# Side-chain replacements in a minibinder against a hemerythrin-like protein

The target is a hemerythrin-like domain-containing protein. Its binding site is mostly helical, formed by two stretches that lie apart in sequence, together with part of the N-terminal loop.

Target sequence: MCEYCGCQSLTTIDELTREHDEVVRLIGHLRTAHQEGSAARMAEIAREIARVLGPHTQVEEHGLFPALAGDFPEQITALEAEHRQVETVLAEAADGVTPADPTWPDRLMEAMAMLRDHILKEQDGVFPAALANLSIEEWEAVEATRARAGSTLSRPTA

Starting minibinder, 84 residues: NPRETAIFKVGGYEFSVEVSLSEPPYVAFAILSIDERDYRKIKNDHLLLREAHKVMFNVLKRTIRLWEKEGYPLTSVRTEFRVN

Predicted starting complex, target first:
Amino acid sequence: MCEYCGCQSLTTIDELTREHDEVVRLIGHLRTAHQEGSAARMAEIAREIARVLGPHTQVEEHGLFPALAGDFPEQITALEAEHRQVETVLAEAADGVTPADPTWPDRLMEAMAMLRDHILKEQDGVFPAALANLSIEEWEAVEATRARAGSTLSRPTA
Amino acid sequence: NPRETAIFKVGGYEFSVEVSLSEPPYVAFAILSIDERDYRKIKNDHLLLREAHKVMFNVLKRTIRLWEKEGYPLTSVRTEFRVN
Repeated sequence: MCEYCGCQSLTTIDELTREHDEVVRLIGHLRTAHQEGSAARMAEIAREIARVLGPHTQVEEHGLFPALAGDFPEQITALEAEHRQVETVLAEAADGVTPADPTWPDRLMEAMAMLRDHILKEQDGVFPAALANLSIEEWEAVEATRARAGSTLSRPTA
Repeated sequence: NPRETAIFKVGGYEFSVEVSLSEPPYVAFAILSIDERDYRKIKNDHLLLREAHKVMFNVLKRTIRLWEKEGYPLTSVRTEFRVN
């Protein structure tokens, strides 16, 4: 067990970071599918990205972001708007659909470029702010949100 | 571009913070710095390092608020911890 009161925070941030790493890996596969002209493979990969992001954004928006919005309201609002923009383009491939719109592959790649920059803003700004400033109670609230939302990746062992 | 610097001590160790504003789209970059010899003495003192980060974030918050009042539409911040 961690003797330092930030042990919960490290587990939470580690999980969010691993989810980011998986998304970045999937974006790499998406780029290959785009180069090959396969909208069907792009749609399959988009659904996997959406599966990872669903619980991930719930933990952020209902756990982590509320704790920081008082100090960084404009920055948190912008991150939430970016979640919506990415989700809209990913959702076009929902339910096994390969979008017929010929603009969708390029629009998806644009949304993924936004998402990569978004991930950097979280890892370089939001996560350090949370690690420095959240109380034990706030970390417990974030963990409660994770419990409700679930995890797509295996959780780290204790 | 706008830039703010502060020097402070935590536990007797000197840190510096530099907050700078990028060209559009505006990003506030905060760099917390400490000398390598001092870092070696305190690298395992997690509470001290957390307190230093809290000071950096207070500087960052004040700086962002001033720049927002001056009309810079800041929607993103980035931070770095640097050992020199």

On the target, one stretch runs from Gly70 to Ala78 and the other roughly from Leu120 to Leu134. The binder meets them with its second helix, the following loop and its fourth strand. All structures here, and all gains, losses and ties in binding, are computed rather than measured. Each variant makes one replacement in the best design so far, and only improvements are carried forward.

## Ser76Gln

Ser76, in the binder's loop, rests against target Lys121. With glutamine here, predicted association is strongly disfavored relative to the starting design. The variant cannot be placed reliably on the target, so its contacts are unknown, but the longer side chain may lack room. Serine stays.

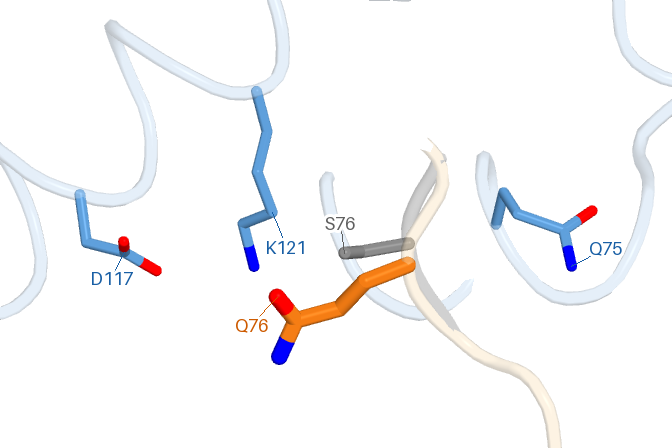
Ser76Gln, with the old side chain in gray, the new one in orange, and target Gln75, Asp117 and Lys121 in blue. These views use one predicted model apiece and draw its polar contacts as dashes; only those that persist from model to model count as bonds in the text.

## Lys54Glu

Binder Lys54, on helix 2, touches target Ala132. The consequence of replacing it with glutamate is greatly weakened predicted binding. No dependable structure of the complex emerges. Reversing the charge may be costly against an acidic target, although this variant alone cannot separate charge from shape.

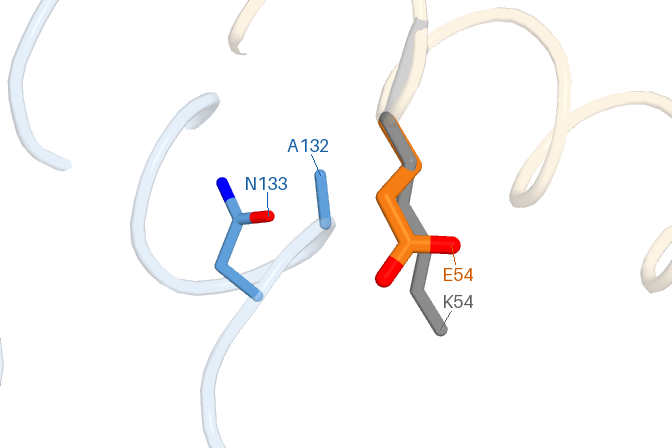
Lys54Glu laid onto the earlier design's pose, with target Ala132 and Asn133.

## Lys54Asn

The same lysine beside target Ala132 now becomes asparagine, which is shorter, polar and neutral. Compared with the best design so far, this variant ranks far lower for predicted binding. Its placement is uncertain, but the result suggests that losing lysine is costly even when no negative charge is added.

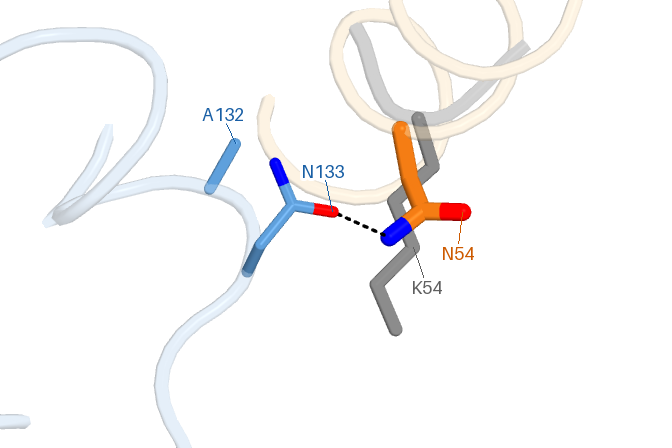
Lys54Asn beside target Ala132 and Asn133.

## Lys61Leu

Binder Lys61, on helix 2, lies against target Asp71 and Phe72 and forms a salt bridge with the aspartate. With leucine introduced, computed affinity falls sharply, and the bound arrangement is unresolved. Leucine could offer hydrocarbon to the aromatic ring but cannot pair with a carboxylate, which probably contributes to the loss.

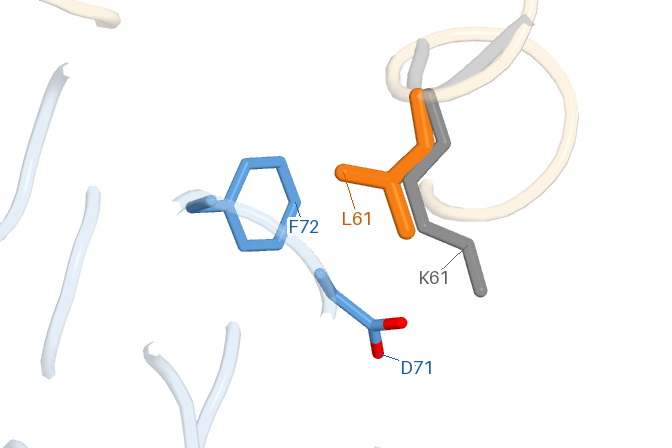
Lys61Leu laid onto the earlier design's pose, with target Asp71 and Phe72.

## Lys54Leu

Leucine offers a nonpolar alternative to binder Lys54 where it meets target Ala132. This variant is predicted to bind far worse, and yields no trustworthy complex. Acidic, neutral polar and hydrophobic replacements all fare badly, so lysine's positive charge or reach may matter. The alanine contact alone does not explain such sensitivity.

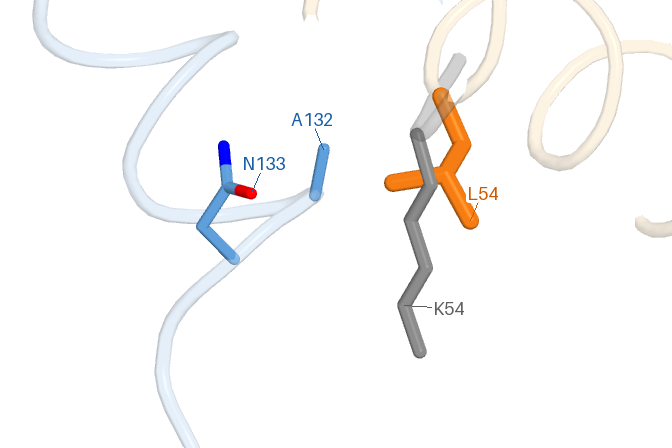
Lys54Leu with target Ala132 and Asn133.

## Arg50Met

Binder Arg50, on helix 2, touches target Ala132 and hydrogen-bonds to the backbone of target Leu131, Ala132 and Leu134. The methionine variant is expected to associate much less readily than the best design so far. Its contacts cannot be assigned. Methionine is long but has neither a charge nor a side-chain hydrogen-bond donor, so it plausibly suits the exposed carbonyls at this target helix end poorly.

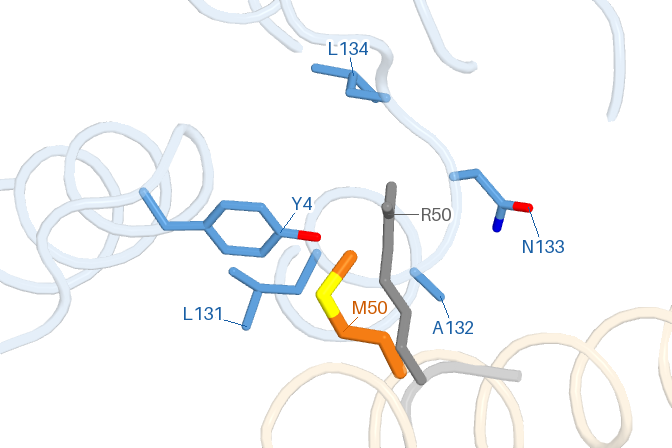
Arg50Met with target Tyr4, Leu131, Ala132, Asn133 and Leu134.

## Arg78Lys

On strand 4, binder Arg78 forms a salt bridge with target Asp117 and lies against target Asp124. For the binder carrying lysine, modelled association is disfavored, with no well-defined placement. Since the charge is preserved, arginine's extra reach or broad guanidinium group may be what counts.

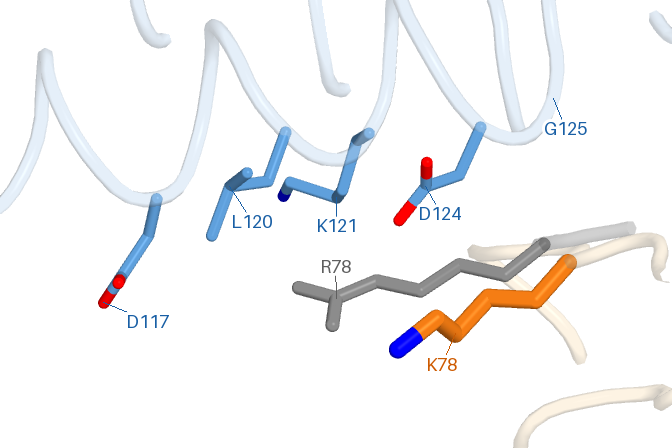
Arg78Lys with target Asp117, Leu120, Lys121, Asp124 and Gly125.

## Phe57Leu

Binder Phe57 extends from helix 2 onto a nonpolar patch of target Phe72, Pro128, Ala129 and Ala132. Replacing it with leucine results in much weaker predicted binding. The new geometry is uncertain, but a smaller, branched side chain probably cannot cover the patch as the flat ring does.

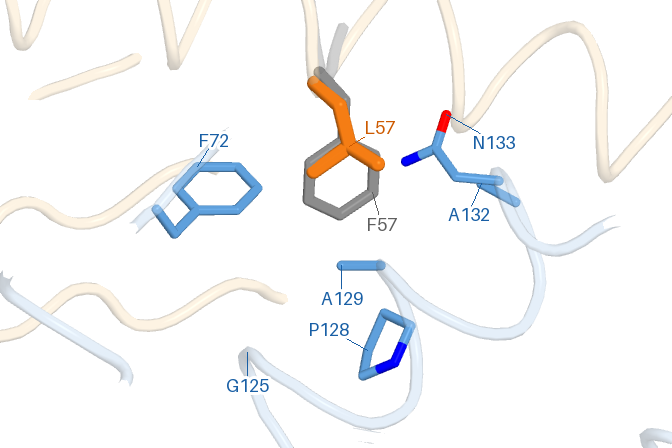
Phe57Leu with target residues including Phe72, Pro128, Ala129 and Ala132.

## Leu74Asp

Leu74, in the binder's loop, hydrogen-bonds through its backbone to target Gln75. Set against the best design so far, the aspartate variant ranks lower for computed binding. Whether the bond survives is unclear, because the complex is not reliably modelled. Aspartate has the same backbone groups, so the cost may come from a charged side chain unsettling the loop.

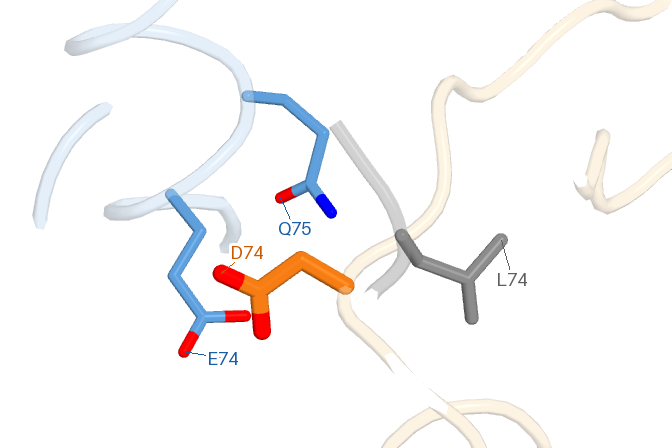
Leu74Asp in the binder, with target Glu74 and Gln75.

## Ser76Trp

Binder Ser76, next to target Lys121, becomes tryptophan. With this large ring introduced, predicted affinity drops steeply, and no convincing bound structure is found. Taken with glutamine, the result suggests that bulk is unwelcome here, whether polar or aromatic.

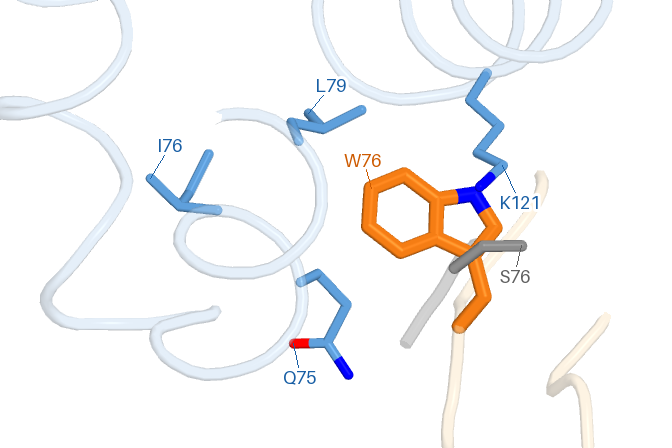
Ser76Trp with target Gln75, Ile76, Leu79 and Lys121.

## Arg78Phe

Phenylalanine replaces binder Arg78, which contacts target Asp117 and Asp124. The prediction is that this variant binds worse, so the starting design remains the best so far. Its contacts are undetermined. Lysine supplies charge without a flat group and phenylalanine a flat group without charge, so these acidic surroundings may prefer arginine's combination.

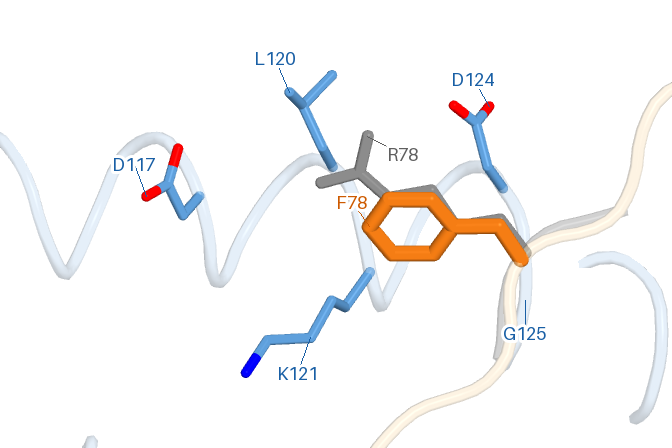
Arg78Phe with target Asp117, Leu120, Lys121, Asp124 and Gly125.

## Leu74Ile

Binder Leu74, whose backbone bonds to target Gln75, becomes its isomer isoleucine. This variant is predicted to associate more readily, and it becomes the best design so far.

The backbone bond persists, while binder Arg78 switches its salt bridge from target Asp117 to Asp124. Unlike aspartate, isoleucine keeps the position hydrophobic, and its branch near the backbone may adjust the loop and adjoining strand. The unchanged local contact does not itself explain the gain.

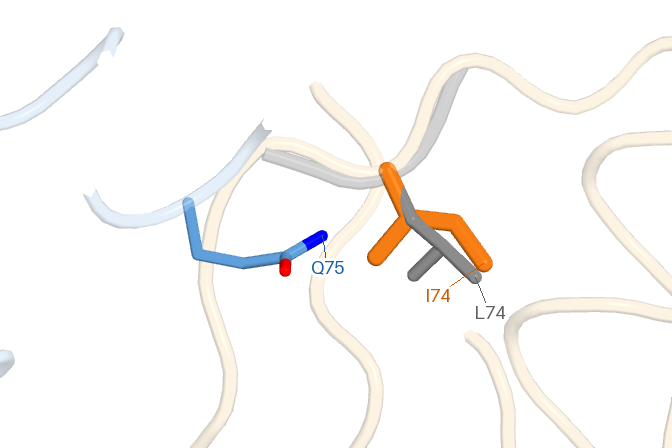
Leu74Ile beside target Gln75.

## Ser76Lys

In the binder now carrying Ile74, lysine replaces Ser76, which still touches target Lys121. Computed association is strongly disfavored relative to the best design so far, and the binder has no clear position on the target. Repulsion between the lysines may contribute, but crowding would also account for glutamine and tryptophan.

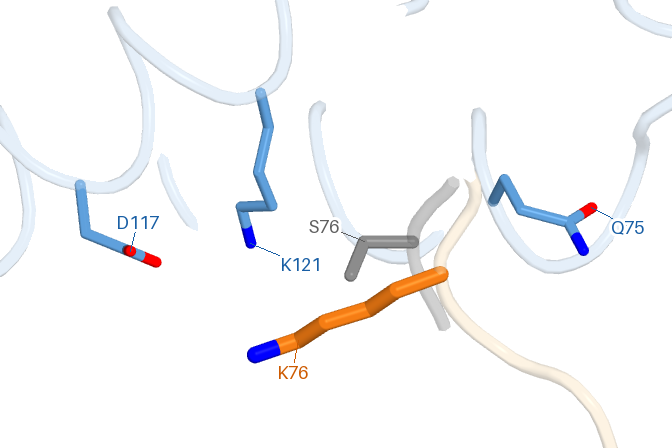
Ser76Lys with target Gln75, Asp117 and Lys121.

## Ser76Gly

Glycine removes the side chain with which binder Ser76 meets target Lys121. The consequence is greatly strengthened predicted binding, and Gly76 is carried forward alongside Ile74.

The glycine only grazes target Gln75 and Lys121, but its neighbors gain contacts: binder Val77 with target Phe72, and binder Arg78 with target Leu120. Glycine's small size and backbone freedom probably let the strand settle against the target, consistent with the cost of all three larger replacements.

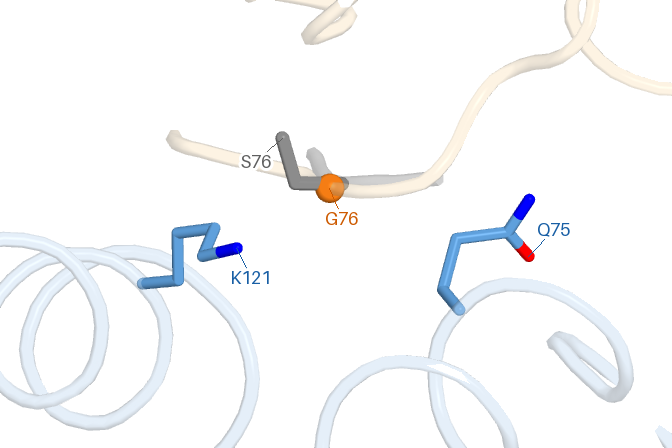
Ser76Gly with target Gln75 and Lys121.

## Arg50Lys

In the model of the best design so far, binder Arg50 touches target Ala132 without the backbone hydrogen bonds seen at the start. Against that design, the lysine variant ranks about equally for predicted binding, so arginine stays. Lysine keeps the alanine contact, suggesting that another long, positive side chain can serve here.

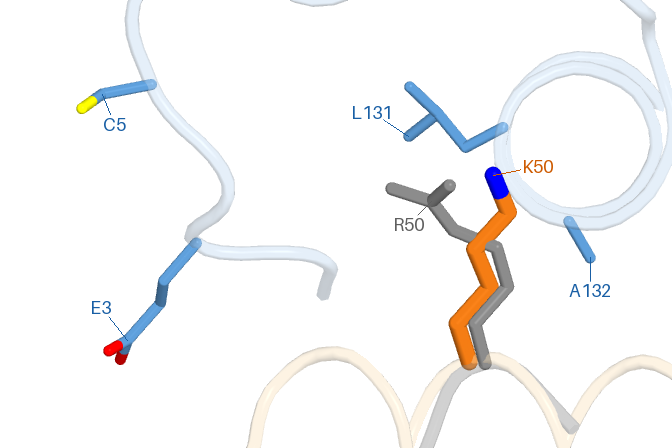
Arg50Lys with target Glu3, Cys5, Leu131 and Ala132.

## Arg50Asn

Binder Arg50, resting on target Ala132, next becomes asparagine. With this replacement, modelled affinity falls, and arginine is again retained. Asparagine only brushes target Leu131 and Ala132. Read alongside methionine, tested in the starting design, and lysine, this suggests that the position needs both length and positive charge.

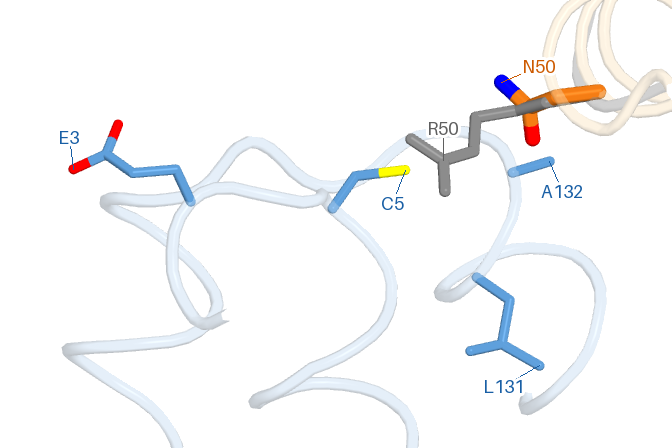
Arg50Asn with target Glu3, Cys5, Leu131 and Ala132.

## Phe57Val

Valine replaces binder Phe57, whose ring spans target Phe72, Pro128, Ala129 and Ala132. This variant is expected to bind far worse and is set aside.

Valine still reaches target Phe72 and Ala129 but loses Pro128 and Ala132. A new contact between binder Val77 and target Gly125 evidently does not compensate. As with leucine, hydrophobicity without the ring's breadth seems insufficient.

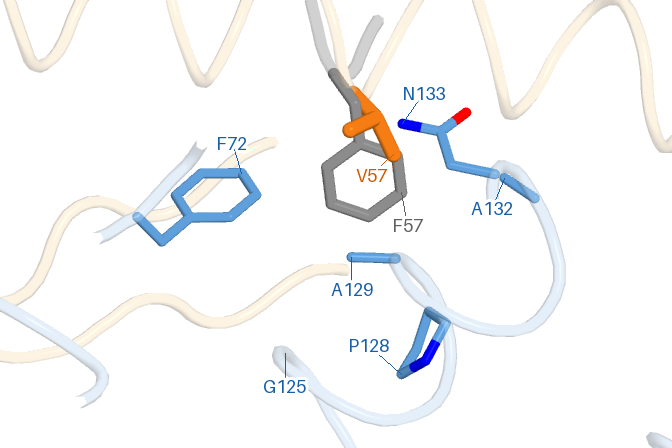
Phe57Val with target residues including Phe72, Gly125, Pro128, Ala129 and Ala132.

## Val77Phe

Binder Val77, on strand 4, touches target Phe72. The phenylalanine variant is predicted to associate more readily than the best design so far, and the replacement is kept.

The ring retains target Phe72 and also reaches target Gln75, Gly125, Val126 and Ala129. Packing shifts around target Phe72, which gains binder Leu60 and loses binder Phe57. The likely benefit is that the larger side chain fills space between the two target stretches.

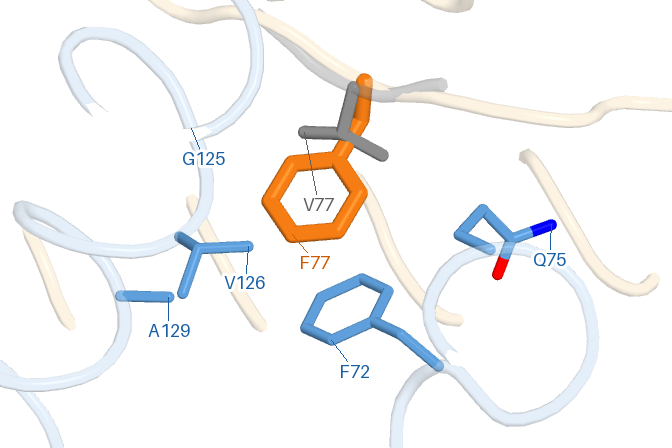
Val77Phe with target Phe72, Gln75, Gly125, Val126 and Ala129.

## Leu74Ile, Ser76Gly and Val77Phe together

The best design overall carries these three replacements. It ranks far above the start for predicted binding, and its interface is modelled with confidence.

Final sequence: NPRETAIFKVGGYEFSVEVSLSEPPYVAFAILSIDERDYRKIKNDHLLLREAHKVMFNVLKRTIRLWEKEGYPITGFRTEFRVN

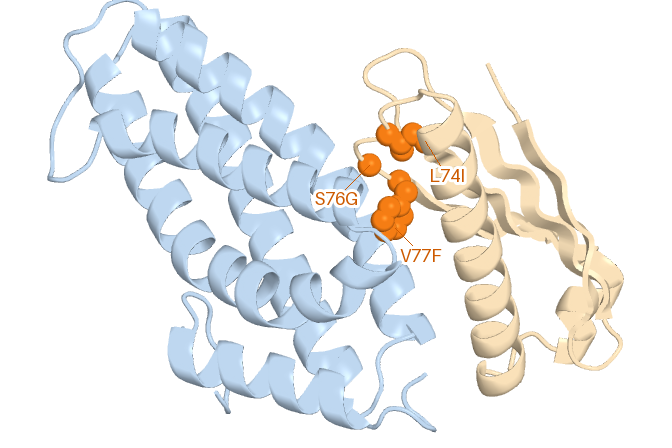
The whole final complex, with the target in pale blue, the binder in pale orange, and Leu74Ile, Ser76Gly and Val77Phe marked by orange spheres.

## What this target wants from a binder

The predictions favor an aromatic center. Binder Phe57 covers target Pro128, Ala129 and Ala132, while binder Phe77 spans both helical stretches. Binder Leu60 and Ile64 add nonpolar contact with target Phe72, although neither is varied here.

Around that center, they favor long, positive side chains: binder Lys61 for target Asp71, Arg78 for target Asp124, Lys54 beside target Ala132, and arginine or lysine at position 50. In the final model, binder Arg50 again hydrogen-bonds to the target backbone.

In the binder's loop, they favor isoleucine at 74 and glycine at 76. Backbone hydrogen bonds flank this segment, from binder Ile74 to target Gln75 and from binder Thr79 to target Asp124.

The predictions argue against bulk at binder position 76, aspartate at 74, smaller aliphatic residues at 57, and loss of positive charge at 50, 54, 61 or 78. At 78, even lysine falls short of arginine.